The target is a bacterial nucleotidyltransferase, or possibly one domain of it.

Target sequence: MVAHPGSARAARTARRLSPPRPALVEAHADGTPRRINRQGVGIVREEWRVVDRWWTEEPVHRRYFDVVLETGENAVVYRDDDAGSWFTQRA

The site combines an exposed β-strand, an adjoining loop bearing two tryptophans, and part of the N-terminal region. The binder is a 92-residue miniprotein.

Starting binder sequence: MSRNERRYLRNLRMMRELGYEAVNIEIQKFPTPDGRYDVRMRFELSDGRVIVAPAGIISDRDAQALLNGSPEMPDVIERLVDNTLAYLERNR

Binder strand 1 pairs with the target strand through backbone hydrogen bonds from I27 to target V51 and from K29 to target R49. Binder Y8, I27, M73 and I77 gather around target W54, while strand 3 meets the backbone of target A14. All structures, and all judgments of whether a change helps binding, are computed rather than measured. Each candidate is built from the best design so far, called the parent, and changes always refer to binder residues.

Candidate 1 carries Y8L+R42F. Y8 in helix 1 rests against target W54 and W55, whereas R42 in strand 2 has no consistent partner. Predicted affinity is much lower, and the binder cannot be placed reliably. Leucine may cover the tryptophans less well than an aromatic ring, although the two changes are not separated.

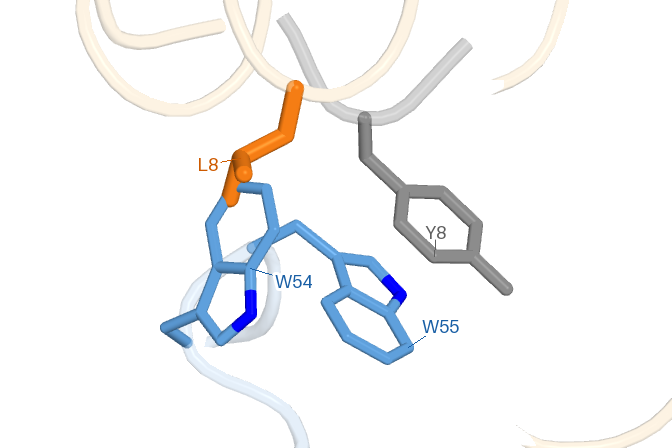
Y8L near target W54 and W55, overlaid on the parent pose, with the old side chain gray, the new one orange and target residues blue. The close-ups each come from a single predicted structure, whose polar contacts are dashed; the description keeps to bonds found in a majority of the models.

Candidate 2, F30Y, adds a hydroxyl to a strand 1 ring that lies against target E46 and W48. It scores far below the parent. The tyrosine only grazes target E47, and the binder shifts, losing hydrogen bonds from N24 to target D52 and from I25 to target W54. The polar tip may be hard to accommodate in the original arrangement.

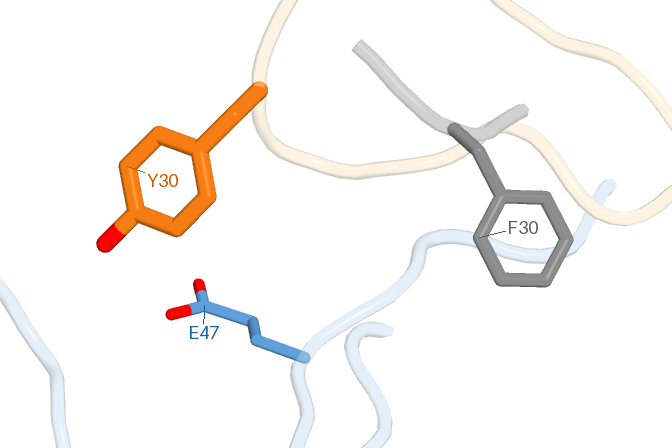
F30Y beside target E47, with the parent overlaid on the new pose.

In candidate 3, N4W+A53K, N4 of helix 1 starts in light contact with target W54 and W55, and A53 of strand 3 with target A11. The result is a large predicted loss, with no dependable binding arrangement. Either larger side chain could crowd the interface edge.

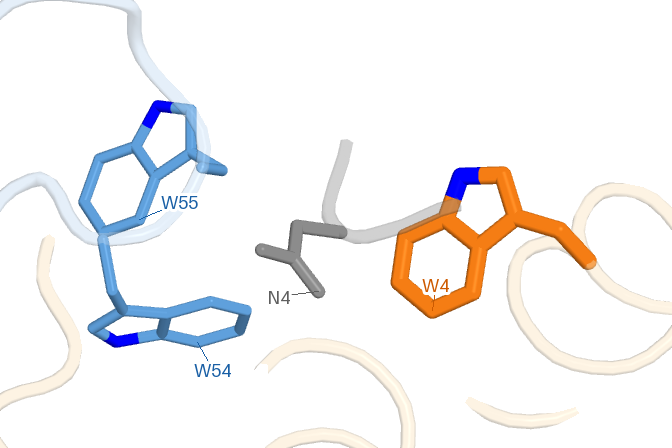
N4W near target W54 and W55, overlaid on the parent pose.

Candidate 4 combines I27S+R49T. I27 both pairs with target V51 and leans on target W54, while binder R49 in strand 3 makes no lasting contact. The candidate comes out far behind in the prediction, and its placement is uncertain. Loss of hydrophobic surface beside the tryptophan is a plausible cause, though R49T may contribute.

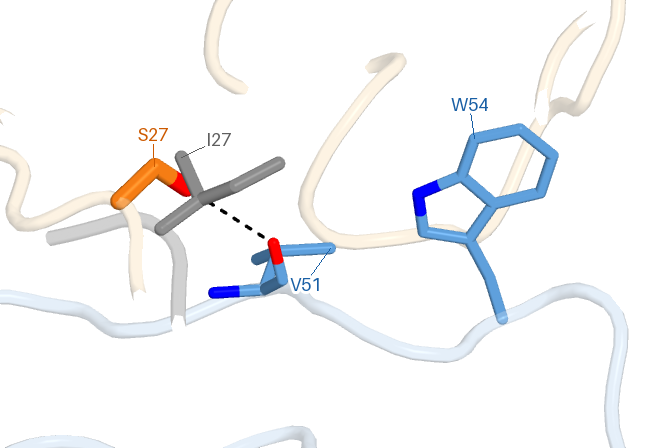
I27S with target V51 and W54.

Candidate 5, R42D+N91L, alters positions in strand 2 and helix 3, neither in steady contact with the target. Predicted affinity falls sharply, and no reliable complex forms in the model. The contacts do not explain this result.

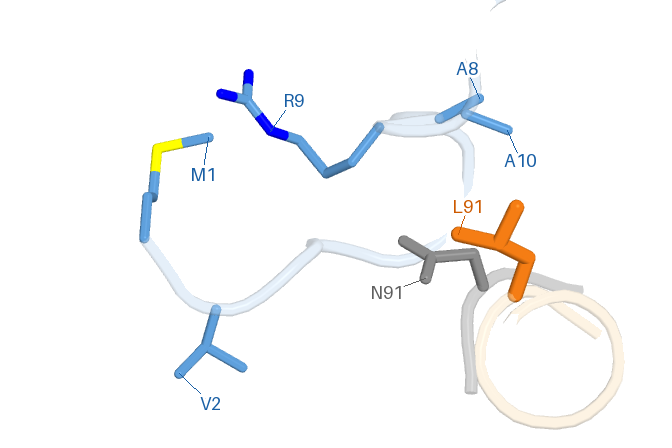
N91L with target M1, V2, A8, R9 and A10.

Candidate 6 makes the single change I27L at the strand 1 position touching target V51 and W54. It scores far below the parent and has no well-defined pose. Since leucine is similarly hydrophobic, shape probably matters: isoleucine's β-branching, absent from both leucine and serine, suits a strand and may position it against the tryptophan.

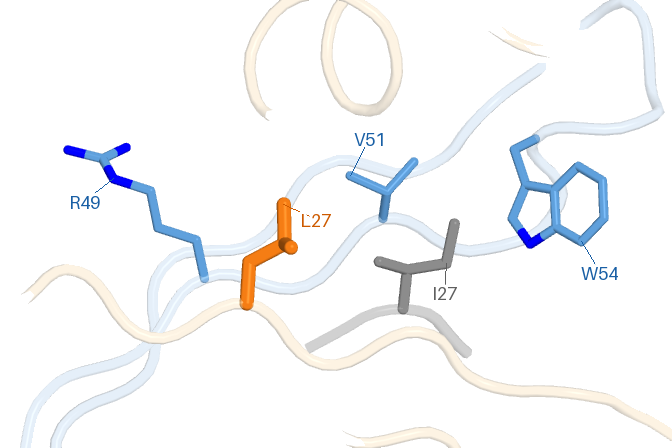
I27L near target R49, V51 and W54, overlaid on the parent pose.

Candidate 7, V52A, shortens a strand 3 residue that brushes target A11 and R12. A large predicted loss follows, leaving the binder's position unresolved. Such light contacts hardly account for it, so the valine may instead support the binder's own sheet.

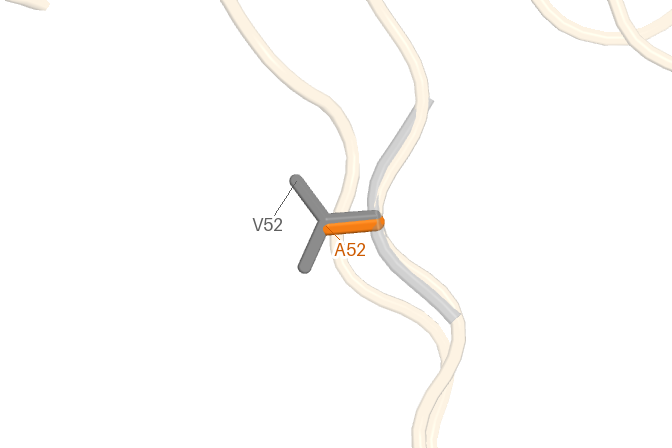
V52A overlaid on the parent pose.

Candidate 8 introduces P31H in strand 1, where proline lightly touches target E47 and W48. Predicted affinity is much lower, and no trustworthy pose emerges. Proline's constrained backbone may help shape this part of the pairing strand.

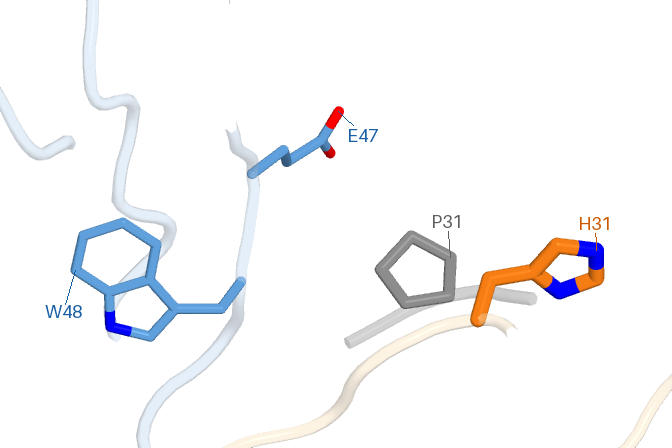
P31H with target E47 and W48.

Candidate 9 carries F30Q+Y87R. F30 sits against target E46 and W48, and Y87 in helix 3 just reaches target A10. The pair comes out far behind in the prediction, without a reliable placement. A polar group at position 30 may again be unfavorable, but Y87R could also be responsible.

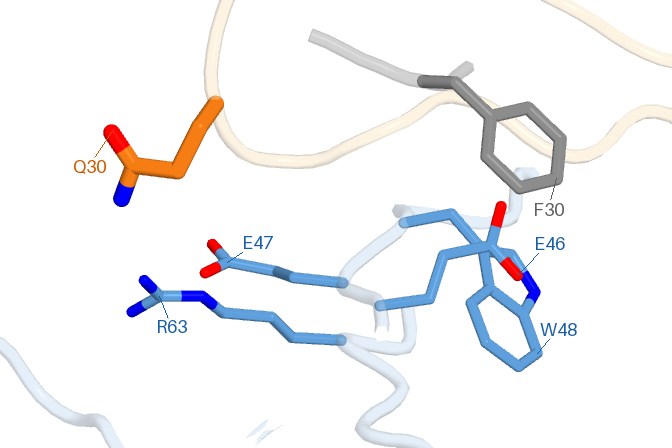
F30Q near target E46, E47, W48 and R63, overlaid on the parent pose.

Candidate 10, R7N, replaces a helix 1 arginine that has no persistent target contact. Predicted affinity is much higher, and this candidate becomes the parent. N7 has no steady partner either; elsewhere, binder N68 settles against target P59 and binder L67 stops packing against target H61. These contacts leave the size of the gain unexplained. Removing a positive charge near an arginine-rich target may ease repulsion.

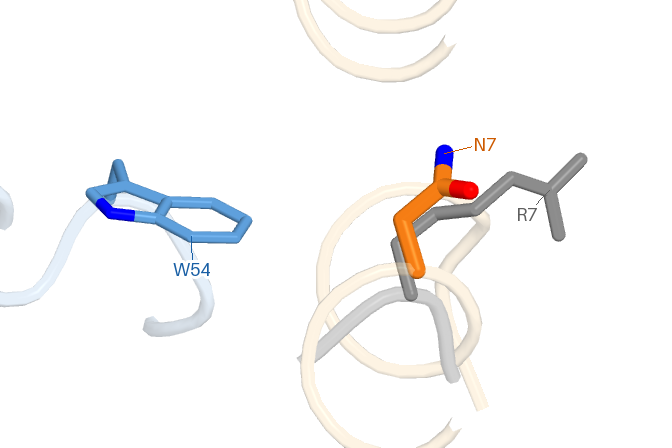
R7N with target W54.

Candidate 11 adds N11L+V50D. N11 in helix 1 lacks a stable contact, and binder V50 in strand 3 shares a backbone hydrogen bond with target A14. The candidate comes out ahead in the prediction, and both changes are carried forward. L11 packs against target W54, while D50 keeps the backbone bond and forms a salt bridge with target R16. Binder L67 regains its hold on target H61, and packing is lost between binder E26 and target D52 and between binder N68 and target P59. Fuller burial of the tryptophan and charge pairing could each help, but neither is isolated.

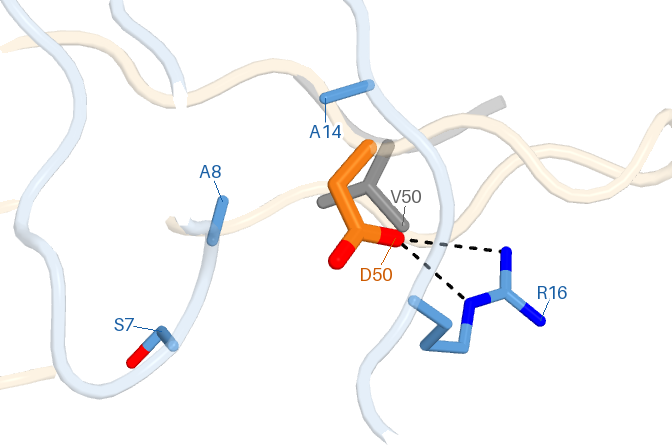
V50D with target S7, A8, A14 and R16.

Candidate 12, Q28L, changes a strand 1 residue in marginal contact with target W48, R49 and V50. It scores level with the parent and is not retained. L28 rests on target V50, and binder N4 and E26 gain packing against target W55 and D52, respectively. The added contact apparently offers little net benefit.

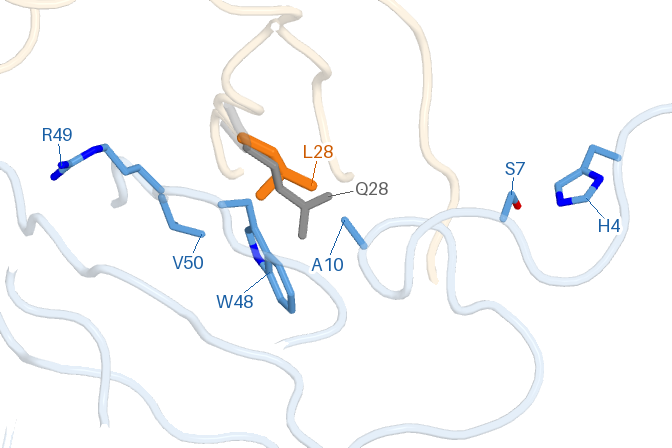
Q28L with target H4, S7, A10, W48, R49 and V50.

Candidate 13, K29G, removes the side chain of the strand 1 residue paired with target R49. Predicted affinity is essentially unchanged, and the parent stays. Glycine preserves the backbone hydrogen bond, although binder L67 loses its packing against target H61. Position 29 seems to contribute mainly through its backbone.

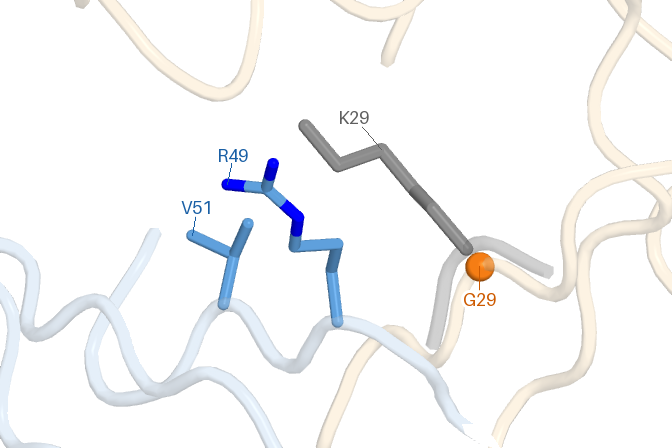
K29G with target R49 and V51.

Candidate 14, F30V, replaces the ring lying against target E46 and W48. The prediction is roughly a tie, so phenylalanine is kept. Valine makes no consistent target contact, suggesting that the ring's packing is dispensable in this parent. The losses with tyrosine and glutamine may therefore reflect polarity, though both arise in a different parent.

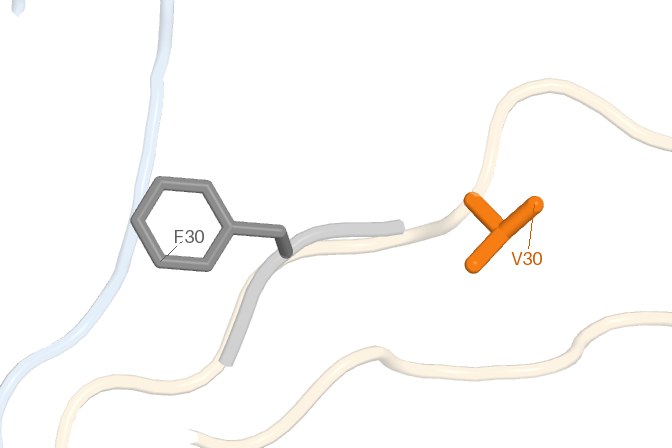
F30V, with the parent overlaid on the new pose.

Candidate 15 makes the change E44L in strand 2, where glutamate grazes target R16. It scores about the same as the parent, which is retained. L44 packs against that arginine, binder V52 gains a backbone bond to target A11, and binder N68 meets target P59, while binder L67 releases target H61. These gains and losses may cancel.

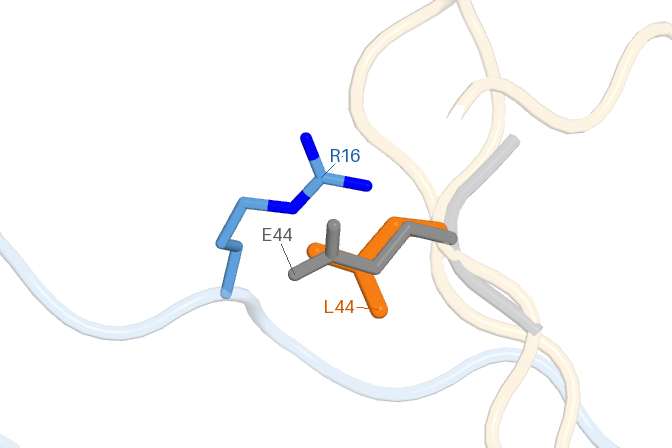
E44L with target R16.

Candidate 16, N4W+Y8K, alters two helix 1 residues facing target W54 and W55, which N4 touches lightly and Y8 closely. The predicted loss is large, and the complex is no longer well defined. Lysine is probably a poor substitute for a ring against the tryptophans. However, N4W also appears in candidate 3, and neither change is tested alone.

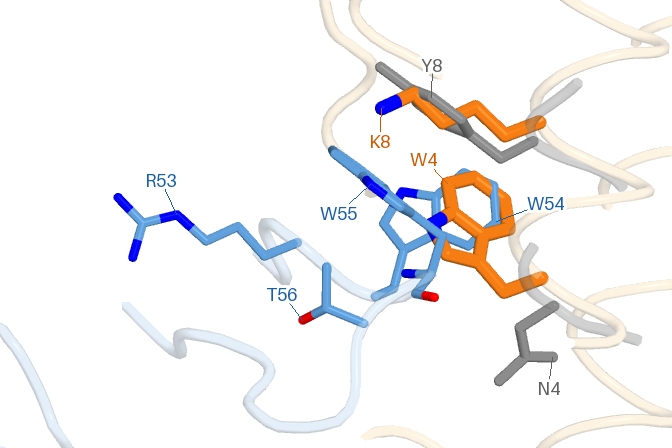
N4W+Y8K near target R53, W54, W55 and T56, overlaid on the parent pose.

Candidate 17, P54W, enlarges a strand 3 residue with no regular target partner. There is no clear predicted gain or loss, and the change is not kept. The new binder tryptophan lies against target H4, in a terminal segment that may be too mobile to reward the contact.

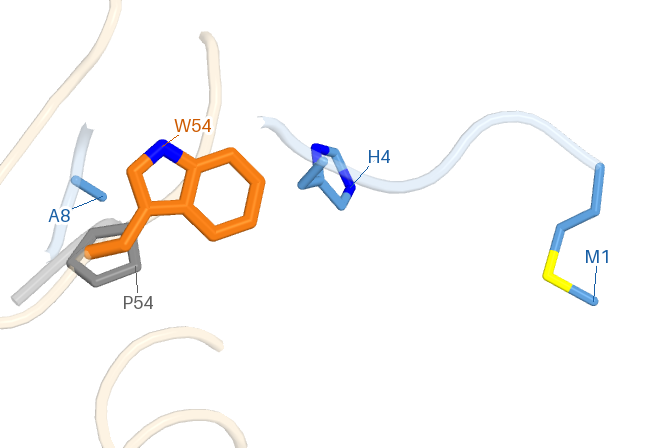
P54W with target M1, H4 and A8.

Candidate 18 combines R42F+G48D, in strands 2 and 3, where both original residues skim target R16. It scores below the parent and is set aside. F42 packs against target R12 and R15, and D48 makes a backbone hydrogen bond to target R16. The binder also shifts, and its E26 trades a salt bridge with target R62 for one with target R15. The rearrangement may cost more than the new contacts supply, though it cannot be assigned to either change.

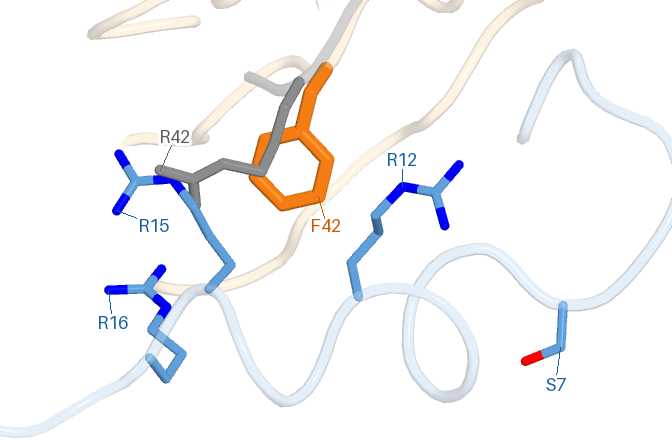
R42F with target S7, R12, R15 and R16.

The best design overall is candidate 11, which carries R7N+N11L+V50D. Its predicted affinity is far higher than that of the start, and its interface is modelled with confidence.

Final binder sequence: MSRNERNYLRLLRMMRELGYEAVNIEIQKFPTPDGRYDVRMRFELSDGRDIVAPAGIISDRDAQALLNGSPEMPDVIERLVDNTLAYLERNR

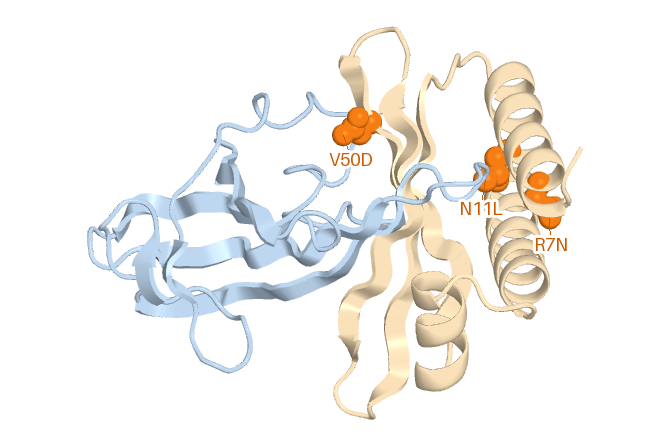
The final complex, with the target pale blue, the binder pale orange and the side chains of R7N+N11L+V50D as orange spheres.

For this target, the predictions favor a binder that encloses target W54 in hydrophobic side chains while pairing with the neighboring strand. Binder Y8, L11, I25, I27, M73 and I77 form the enclosure. The clearest preference is for isoleucine at 27; support for an aromatic residue at 8 and leucine at 11 comes only from paired changes. Binder positions 27 and 29 supply the backbone pairing, with no side chain apparently needed at 29. Alongside, binder N24 hydrogen-bonds to target D52, E26 forms a salt bridge with target R62, and L67 holds target H61. On the target's N-terminal loop, the favored design pairs binder position 50 with target A14 and offers an aspartate there to target R16. At binder position 7, neutral asparagine is strongly preferred to arginine.

The predictions argue against replacing binder I27 or P31, trimming binder V52 to alanine, or placing a polar group at position 30, where nonpolar phenylalanine and valine both serve in the best design. Extra hydrophobic contact from binder positions 28, 44 or 54 is tolerated but brings no predicted gain.